This study concerned a bacterial methylated-DNA--[protein]-cysteine S-methyltransferase.

Target sequence: MDFAKIVLEHVSKIPCGKVLTYKELASATGRPRAYRAVGNALHHNPRPLEVPCHRVIKSDGRVGGYIYGSKKKIGLLRQEGIKIEHGRIRNFTK

Starting nanobody sequence, the first reference: QVQLVESGGGLVQPGRSLRLSCAASGYTLSDEATAWYRQAPGKQRELVASIDKYGITYYADSVKGRFTISRDNGKNTVYLQMNSLKPEDTAVYYCNVGVEDYWGQGTQVTVSS

A model of the two together, with the target as the first chain:
């Protein structure tokens, strides 16, 4: 099975207002060390508004990059009720 | 100290069911993903199913529709319900948590006439 398709299918189920880290997503899709492949799948997401790859963040709580830029990613996360300061999710504990 | 204890394996006939359990101590299973892997003799270990902290599940194509992963947070236990078992499902099944950080000892499942 296509790993990118598995990654995007998982991302499509992340609830509004919730996030996963790249590390968590790699593990949840069966290739726990495949961070680069996870990142590539998200960057080549053909339907970024339908598949919410903005909900995937870095392990230190920073929002990270996004196909339409990090300002857009922050905006989408804030619309979902996530509080962000200086590019980092407020009170991130993972 | 984190401990994972798998149970529920055994010898069963094709078409029957088994339920595997992975009970954790020293670790809260709802905080990260839990996965079931299996390894048959002479084969590489493969992911069978996983459940993440939000309850989002993944299944390998070979088990979709037959296996169900679930989590009971009150018992800090993850289950694998295995229905319609086939000889191809014969393997040692391992519980894994924390992005390969912790592994159980494994439980043998044998599906044979």

All structures and effects described here were computed from predicted complexes and judged at the modelled interface; none was measured. Residues are numbered sequentially along each chain.

The first mutant, E32L + S50V + Y54L, was predicted to be strongly deleterious. In the reference, E32 in CDR1 formed a salt bridge with target K94. In CDR2, the S50 side chain hydrogen-bonded to the backbone of target A28, while Y54 lay against target P15, K18, V19 and L20 and its side chain hydrogen-bonded to the V19 backbone. The mutant had no dependable predicted placement, so its new contacts cannot be described. A likely reason is that three aliphatic side chains could not replace these polar bonds. The changes were dropped; a mutant became the reference only when it was predicted to be better.

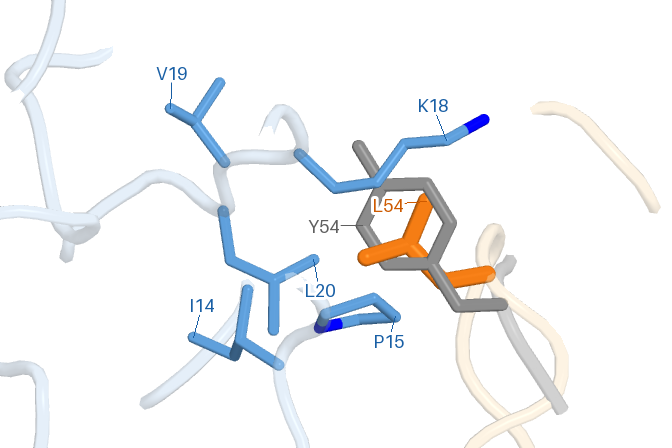
Close-up of Y54L, with the old side chain in gray, the new one in orange and target residues I14, P15, K18, V19 and L20 in blue. In every panel, a dashed line is a polar contact in that particular model; the text follows the consensus of the predictions, so the two can differ.

D31N + K53R was predicted to be neutral, and the reference was kept. D31, in CDR1, had no steady contact with the target, and N31 only grazed target E24. K53, in CDR2, had formed a salt bridge with E24. R53 preserved it, lay against the same glutamate and added a side-chain hydrogen bond to the V19 backbone. S50 also settled against A28, and D52 against target H10. Lysine and arginine are both positively charged, which probably explains why the pairing with E24 survived.

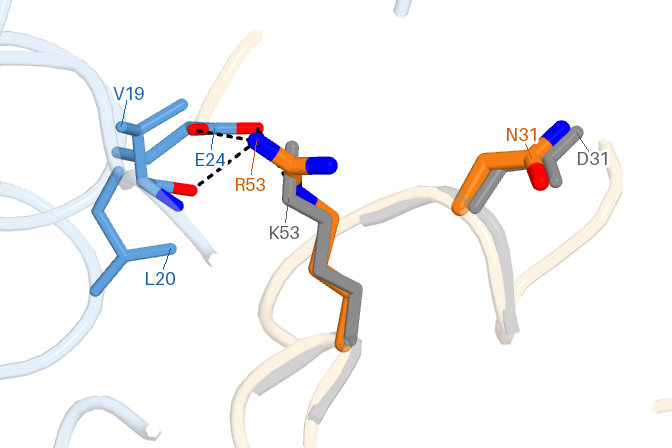
Close-up of K53R and D31N near target residues V19, L20 and E24.

For D52N + Y54S + I56L, all in CDR2, the modelled interface deteriorated sharply. D52 had hydrogen-bonded to H10, Y54 had covered P15, K18, V19 and L20 while bonding to the V19 backbone, and I56 had rested on target H10, K13 and I14. The mutant could not be placed reliably on the target. Serine is far smaller than tyrosine and has no aromatic ring, so lost coverage at position 54 may have contributed, although the three changes cannot be separated.

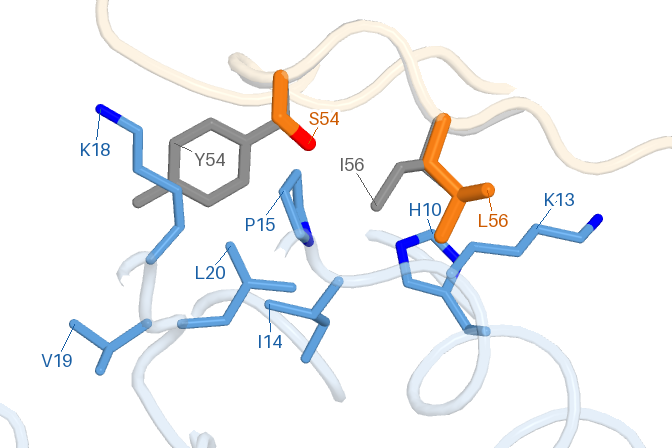
Close-up of I56L and Y54S, with the mutant laid onto the earlier design's pose, near target residues H10, K13, I14, P15, K18, V19 and L20.

Y54F + I56V + V99T was expected to hurt binding badly. The first two changes altered the CDR2 contacts just described; the third was in CDR3, where V99 had met target K23 and S27. Again no trustworthy arrangement was predicted. Phenylalanine keeps the aromatic ring of tyrosine but has no hydroxyl, so it could not have made the side-chain bond to the V19 backbone. That loss is a plausible part of the result, but the other two changes may also have mattered.

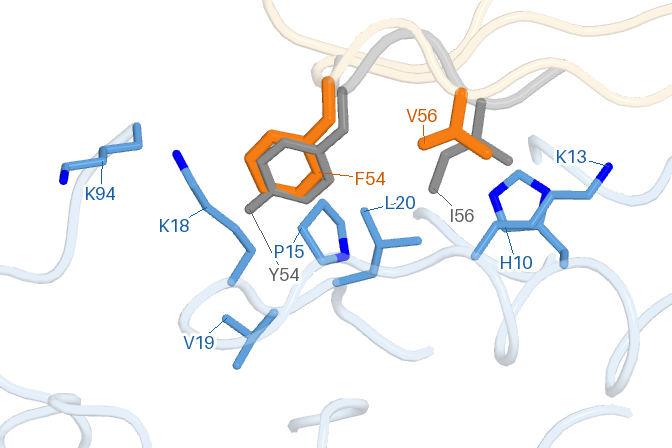
Close-up of Y54F and I56V near target residues H10, K13, P15, K18, V19, L20 and K94.

The predicted effect of Y54H + Y58D was negative, though less severe. Y54 had its broad contact with the P15 to L20 stretch, and Y58, at the far end of CDR2, had rested on target I6. Neither replacement could be positioned with any certainty. D58 would have put a charge where an aromatic ring had met hydrophobic I6, a probable handicap, but the effect cannot be assigned to one change.

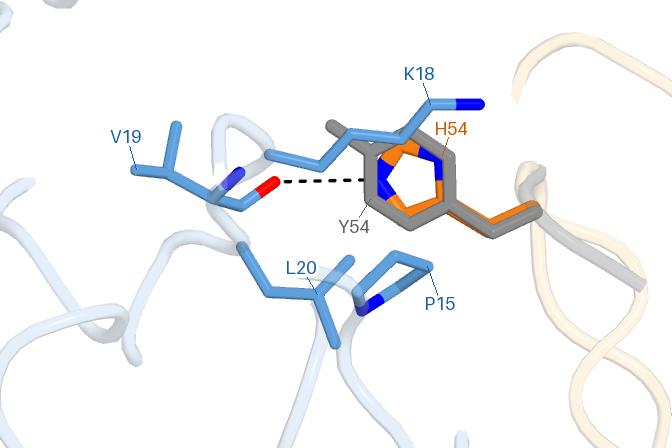
Close-up of Y54H near target residues P15, K18, V19 and L20.

D31N + Y54W was predicted to be beneficial, and both changes were carried into the reference. N31 again only brushed E24. W54 kept contact with K18 and L20 and the side-chain hydrogen bond to the V19 backbone, but no longer lay against P15 or V19. Nearby, A33 and S50 both came to rest on A28. Tryptophan combines a large aromatic surface with a group able to hydrogen-bond, which probably suited this site. D31N had been neutral alongside K53R, which hints at a larger role for Y54W without proving it.

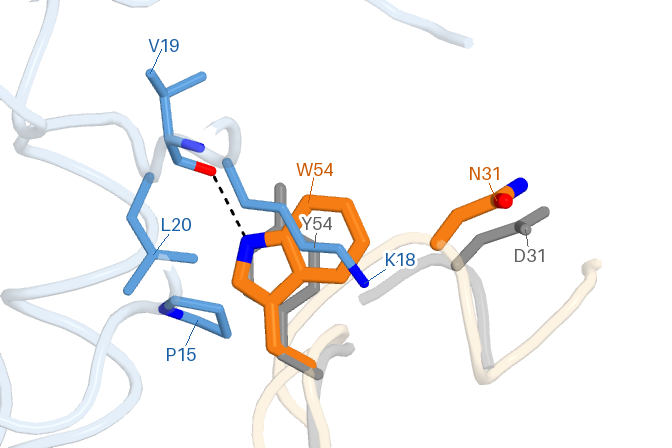
Close-up of Y54W and D31N near target residues P15, K18, V19 and L20.

D52I + Y58F + V99T was expected to hurt. D52 had hydrogen-bonded to H10 and touched L20; I52 touched L20 and A28 but lost the bond. F58 spread over target M1, I6, E9 and H10, whereas Y58 had met only I6. T99 kept K23, lost E24 and gained a hydrogen bond from its own backbone to S27. Elsewhere, Y37 reached target G30, S50 bonded to H10 and the T57 backbone bonded to K13, while L47 left G30 and I56 left H10. Losing the acid beside H10 may have outweighed the gains.

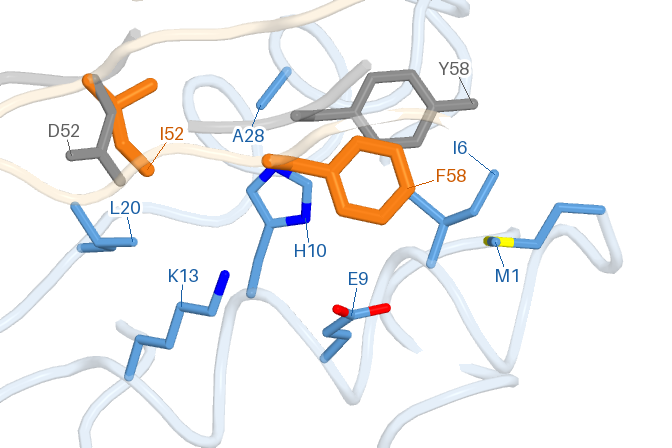
Close-up of Y58F and D52I near target residues M1, I6, E9, H10, K13, L20 and A28.

With E32K + K53R + D101N, the modelled interface improved, and all three changes joined the reference. Neither E32 nor K32 had a steady contact in this comparison. R53 retained the salt bridge with E24 and the contact with L20 but no longer lay flat against E24. In CDR3, D101 had just grazed target R33, and N101 touched nothing steadily. A33 also lost A28. These contacts do not explain the gain, and it cannot be credited to any one change.

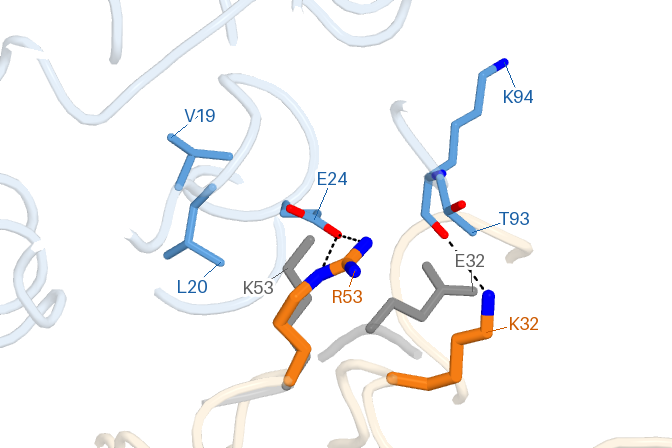
Close-up of K53R and E32K near target residues V19, L20, E24, T93 and K94.

K32E + W54Y, which restored the starting residues at two positions, was predicted to be deleterious. E32 recovered a salt bridge with K94. Y54 touched K18, V19 and L20 and kept its side-chain bond to the V19 backbone, while R53 gained a bond to that same backbone. The only listed loss was the contact between V99 and E24. By contacts alone the mutant looked at least as well connected as the reference, so they do not account for the decline.

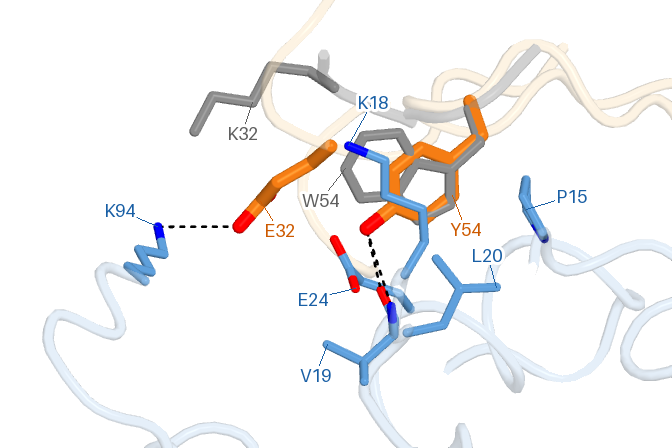
Close-up of W54Y and K32E near target residues P15, K18, V19, L20, E24 and K94.

D52M + R53F + Y58T was expected to hurt binding severely. D52 had bonded to H10, R53 had formed its salt bridge with E24 while touching L20, and Y58 had rested on I6. The mutant was not placed dependably. Methionine and phenylalanine are uncharged, so the changes removed both the acid facing H10 and the positive partner of E24, a likely cause of much of the damage.

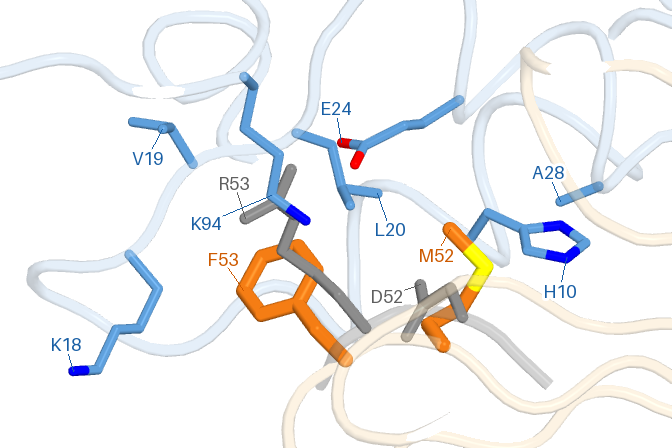
Close-up of R53F and D52M near target residues H10, K18, V19, L20, E24, A28 and K94.

The predicted effect of R53H + T57N was strongly negative. R53 had its salt bridge with E24 and its contact with L20, whereas T57, also in CDR2, had made only slight contact with H10 and K13. No firm position was predicted for the replacements. Histidine is shorter than arginine and often uncharged, so it was probably a poorer partner for E24; the share due to T57N is unknown.

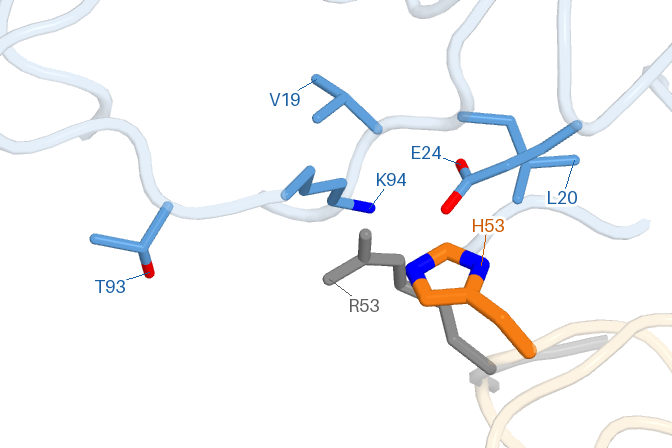
Close-up of R53H near target residues V19, L20, E24, T93 and K94.

D52W + W54Y caused a large predicted deterioration. W52 kept a hydrogen bond to H10 and spread over H10, L20, E24 and A28. Y54 touched P15 and K18 and still bonded to the V19 backbone. Y37 moved onto G30 and bonded to the backbones of S27 and G30, but L47 lost G30, and S50 lost both its hydrogen bond and its contact with A28. The bulk of tryptophan at position 52 may have displaced these neighbors, so that wider contact brought no benefit.

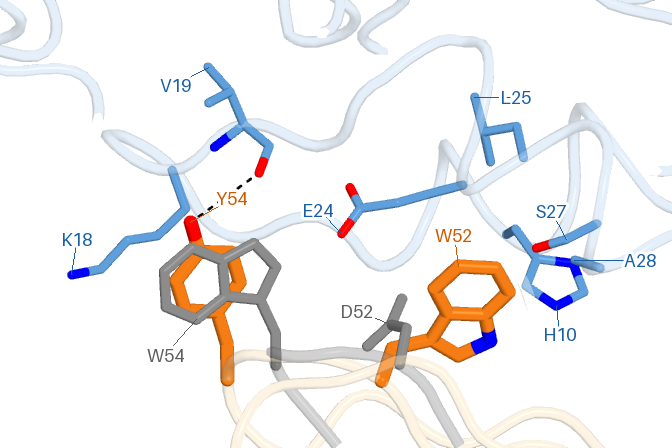
Close-up of D52W and W54Y near target residues H10, K18, V19, E24, L25, S27 and A28.

D52L + T57Y + V99Y was predicted to be deleterious. L52 lay against H10, L20 and A28 but no longer hydrogen-bonded to H10. Y57 bonded to K13 through its backbone. Y99 kept K23, lost E24 and gained a backbone bond to S27. Y37 also met G30, S50 bonded to H10, and Y58 touched E9. Leucine offers hydrophobic surface but cannot replace the polar bond of aspartate, which may be why these added contacts did not help.

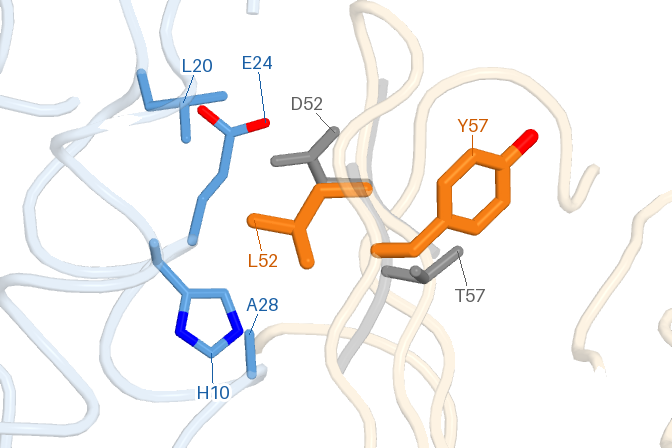
Close-up of D52L and T57Y near target residues H10, L20, E24 and A28.

G98L + V99E, both in CDR3, was expected to hurt. G98 had merely grazed S27, and L98 made a fuller contact there. V99 had rested on K23 and E24; E99 stayed against E24 but lost K23. S50 also lost its contact with A28. Two negative charges, E99 on the binder and E24 on the target, were now side by side, and their repulsion probably contributed to the decline.

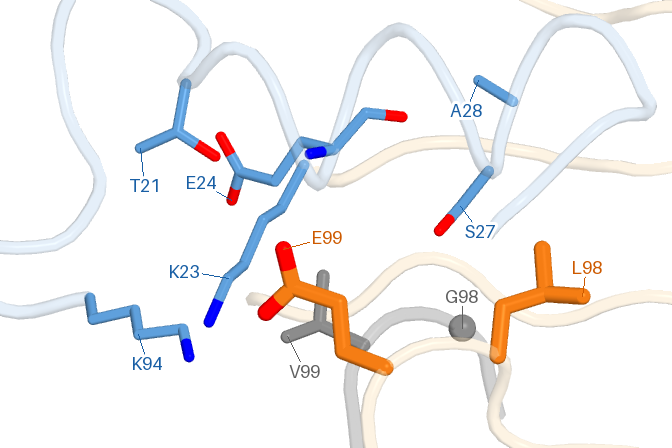
Close-up of V99E and G98L near target residues T21, K23, E24, S27, A28 and K94.

For I56L + G98E, the predicted effect was strongly negative. L56 kept K13 and I14 but lost H10. E98 rested on S27 and hydrogen-bonded to it through its own backbone, while R53 lay against E24 and bonded to the backbone of target T93. Leucine is as hydrophobic as isoleucine but branches differently, so a poorer fit is possible. Even so, the modest change in contacts does not fully explain so large a loss.

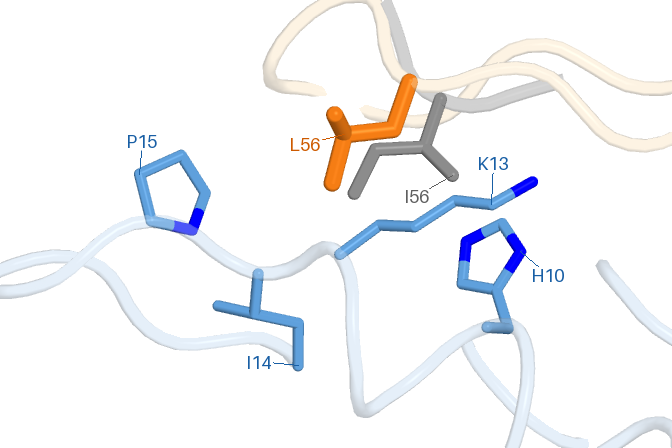
Close-up of I56L near target residues H10, K13, I14 and P15.

D52G + R53S was predicted to be highly deleterious. The reference had D52 bonded to H10 and touching L20, with R53 beside it touching L20 and paired with E24. The mutant gave no reliable picture of either replacement. Glycine and serine are small and uncharged, so neither could supply the charge it replaced, which is the simplest explanation for the loss.

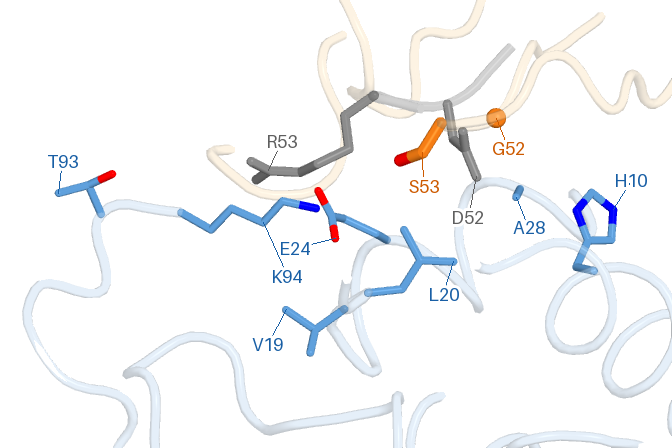
Close-up of R53S and D52G near target residues H10, V19, L20, E24, A28, T93 and K94.

S50N + R53Y + T57I badly weakened the modelled interface. S50 had hydrogen-bonded to the A28 backbone and rested on A28, R53 had paired with E24, and T57 had made only slight contact with H10 and K13. None of the new side chains could be located with assurance. Tyrosine lacks the positive charge needed for the salt bridge with E24, a probable contributor, though S50N and T57I may have added to the damage.

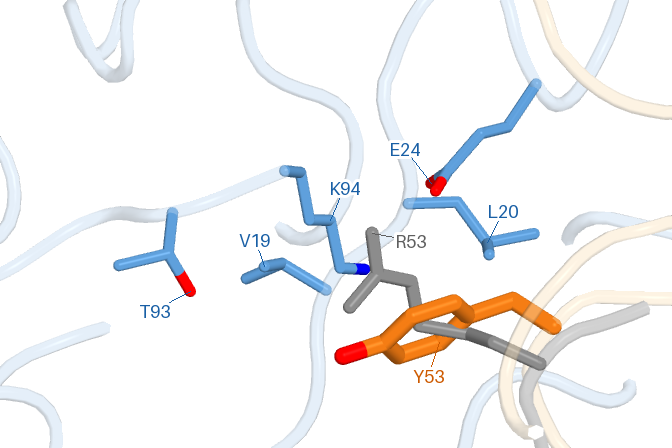
Close-up of R53Y near target residues V19, L20, E24, T93 and K94.

D52G + G98S was expected to hurt binding badly. G52 had no steady contact, so the bond to H10 and the contact with L20 both disappeared. S98 made a fuller contact with S27 than G98 had, and Y58 gained H10, but S50 no longer rested on A28. Glycine has no side chain with which to reach H10, and this probably mattered, although the part played by G98S remains open.

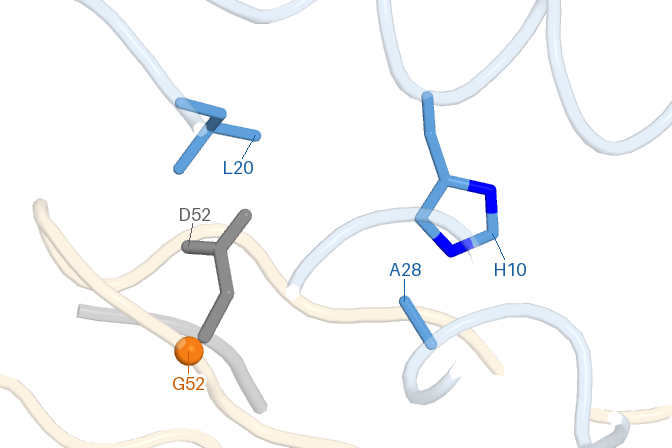
Close-up of D52G near target residues H10, L20 and A28.

A33V + Y58I was predicted to be strongly beneficial, and both changes entered the reference. A33, in CDR1, had no steady contact, whereas V33 rested on E24, S27 and A28. Y58 had met only I6; I58 left it for H10, A28 and target T29. Y37 also reached G30, and the R53 side chain bonded to the T93 backbone. Two compact hydrophobic side chains now met at A28, which probably favored closer packing, but the two changes were not tested apart.

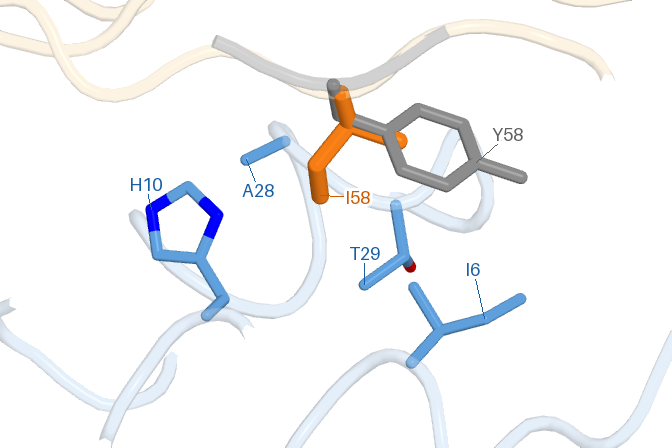
Close-up of Y58I near target residues I6, H10, A28 and T29.

This mutant was the best design overall, with a large predicted improvement over the starting nanobody. It carried D31N + E32K + A33V + K53R + Y54W + Y58I + D101N.

Best design sequence: QVQLVESGGGLVQPGRSLRLSCAASGYTLSNKVTAWYRQAPGKQRELVASIDRWGITIYADSVKGRFTISRDNGKNTVYLQMNSLKPEDTAVYYCNVGVENYWGQGTQVTVSS

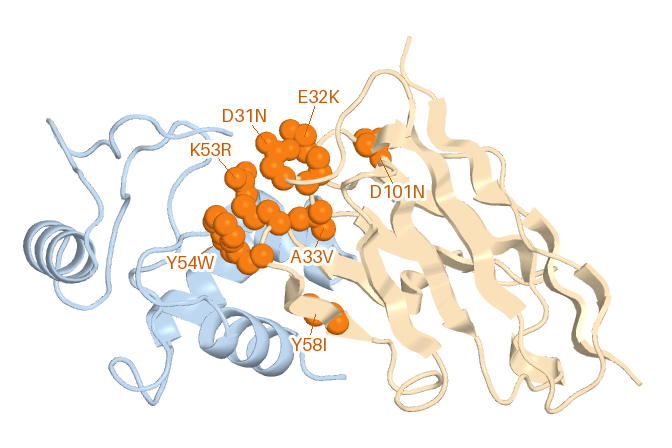
The whole complex of the best design, with the target in pale blue, the binder in pale orange and the side chains that differ from the start shown as orange spheres.

The predictions favored a binder that meets this target mainly through CDR2, with support from CDR1 and CDR3. At position 54 they favored a large aromatic side chain that can also hydrogen-bond to the V19 backbone: tryptophan or tyrosine was kept in every reference, while leucine, serine, phenylalanine and histidine appeared only in losing mutants. At position 52 they favored aspartate facing H10. Every replacement tried there, whether polar, hydrophobic, bulky or absent, came with a loss, even where it touched more of the target. At position 53 they favored a long, positively charged side chain to pair with E24, and phenylalanine, histidine, serine and tyrosine all accompanied large losses.

Hydrophobic side chains were favored around the target helices: isoleucine at 56 against H10, K13 and I14, valine at 99 beside K23 and E24, and, as a pair, valine at 33 and isoleucine at 58 around A28. S50 was best left to bond with the A28 backbone, and G98 and T57 were also best left alone, though the reasons there are less clear. The benefit of E32K and D101N remains unexplained by contacts, and a salt bridge from E32 to K94 was no guarantee of a better prediction.

The predictions advised against an acid beside E24, loss of charge at positions 52 or 53, and judging a change by its number of contacts. Nearly all these changes were tested in combination, so the lessons for single positions remain tentative.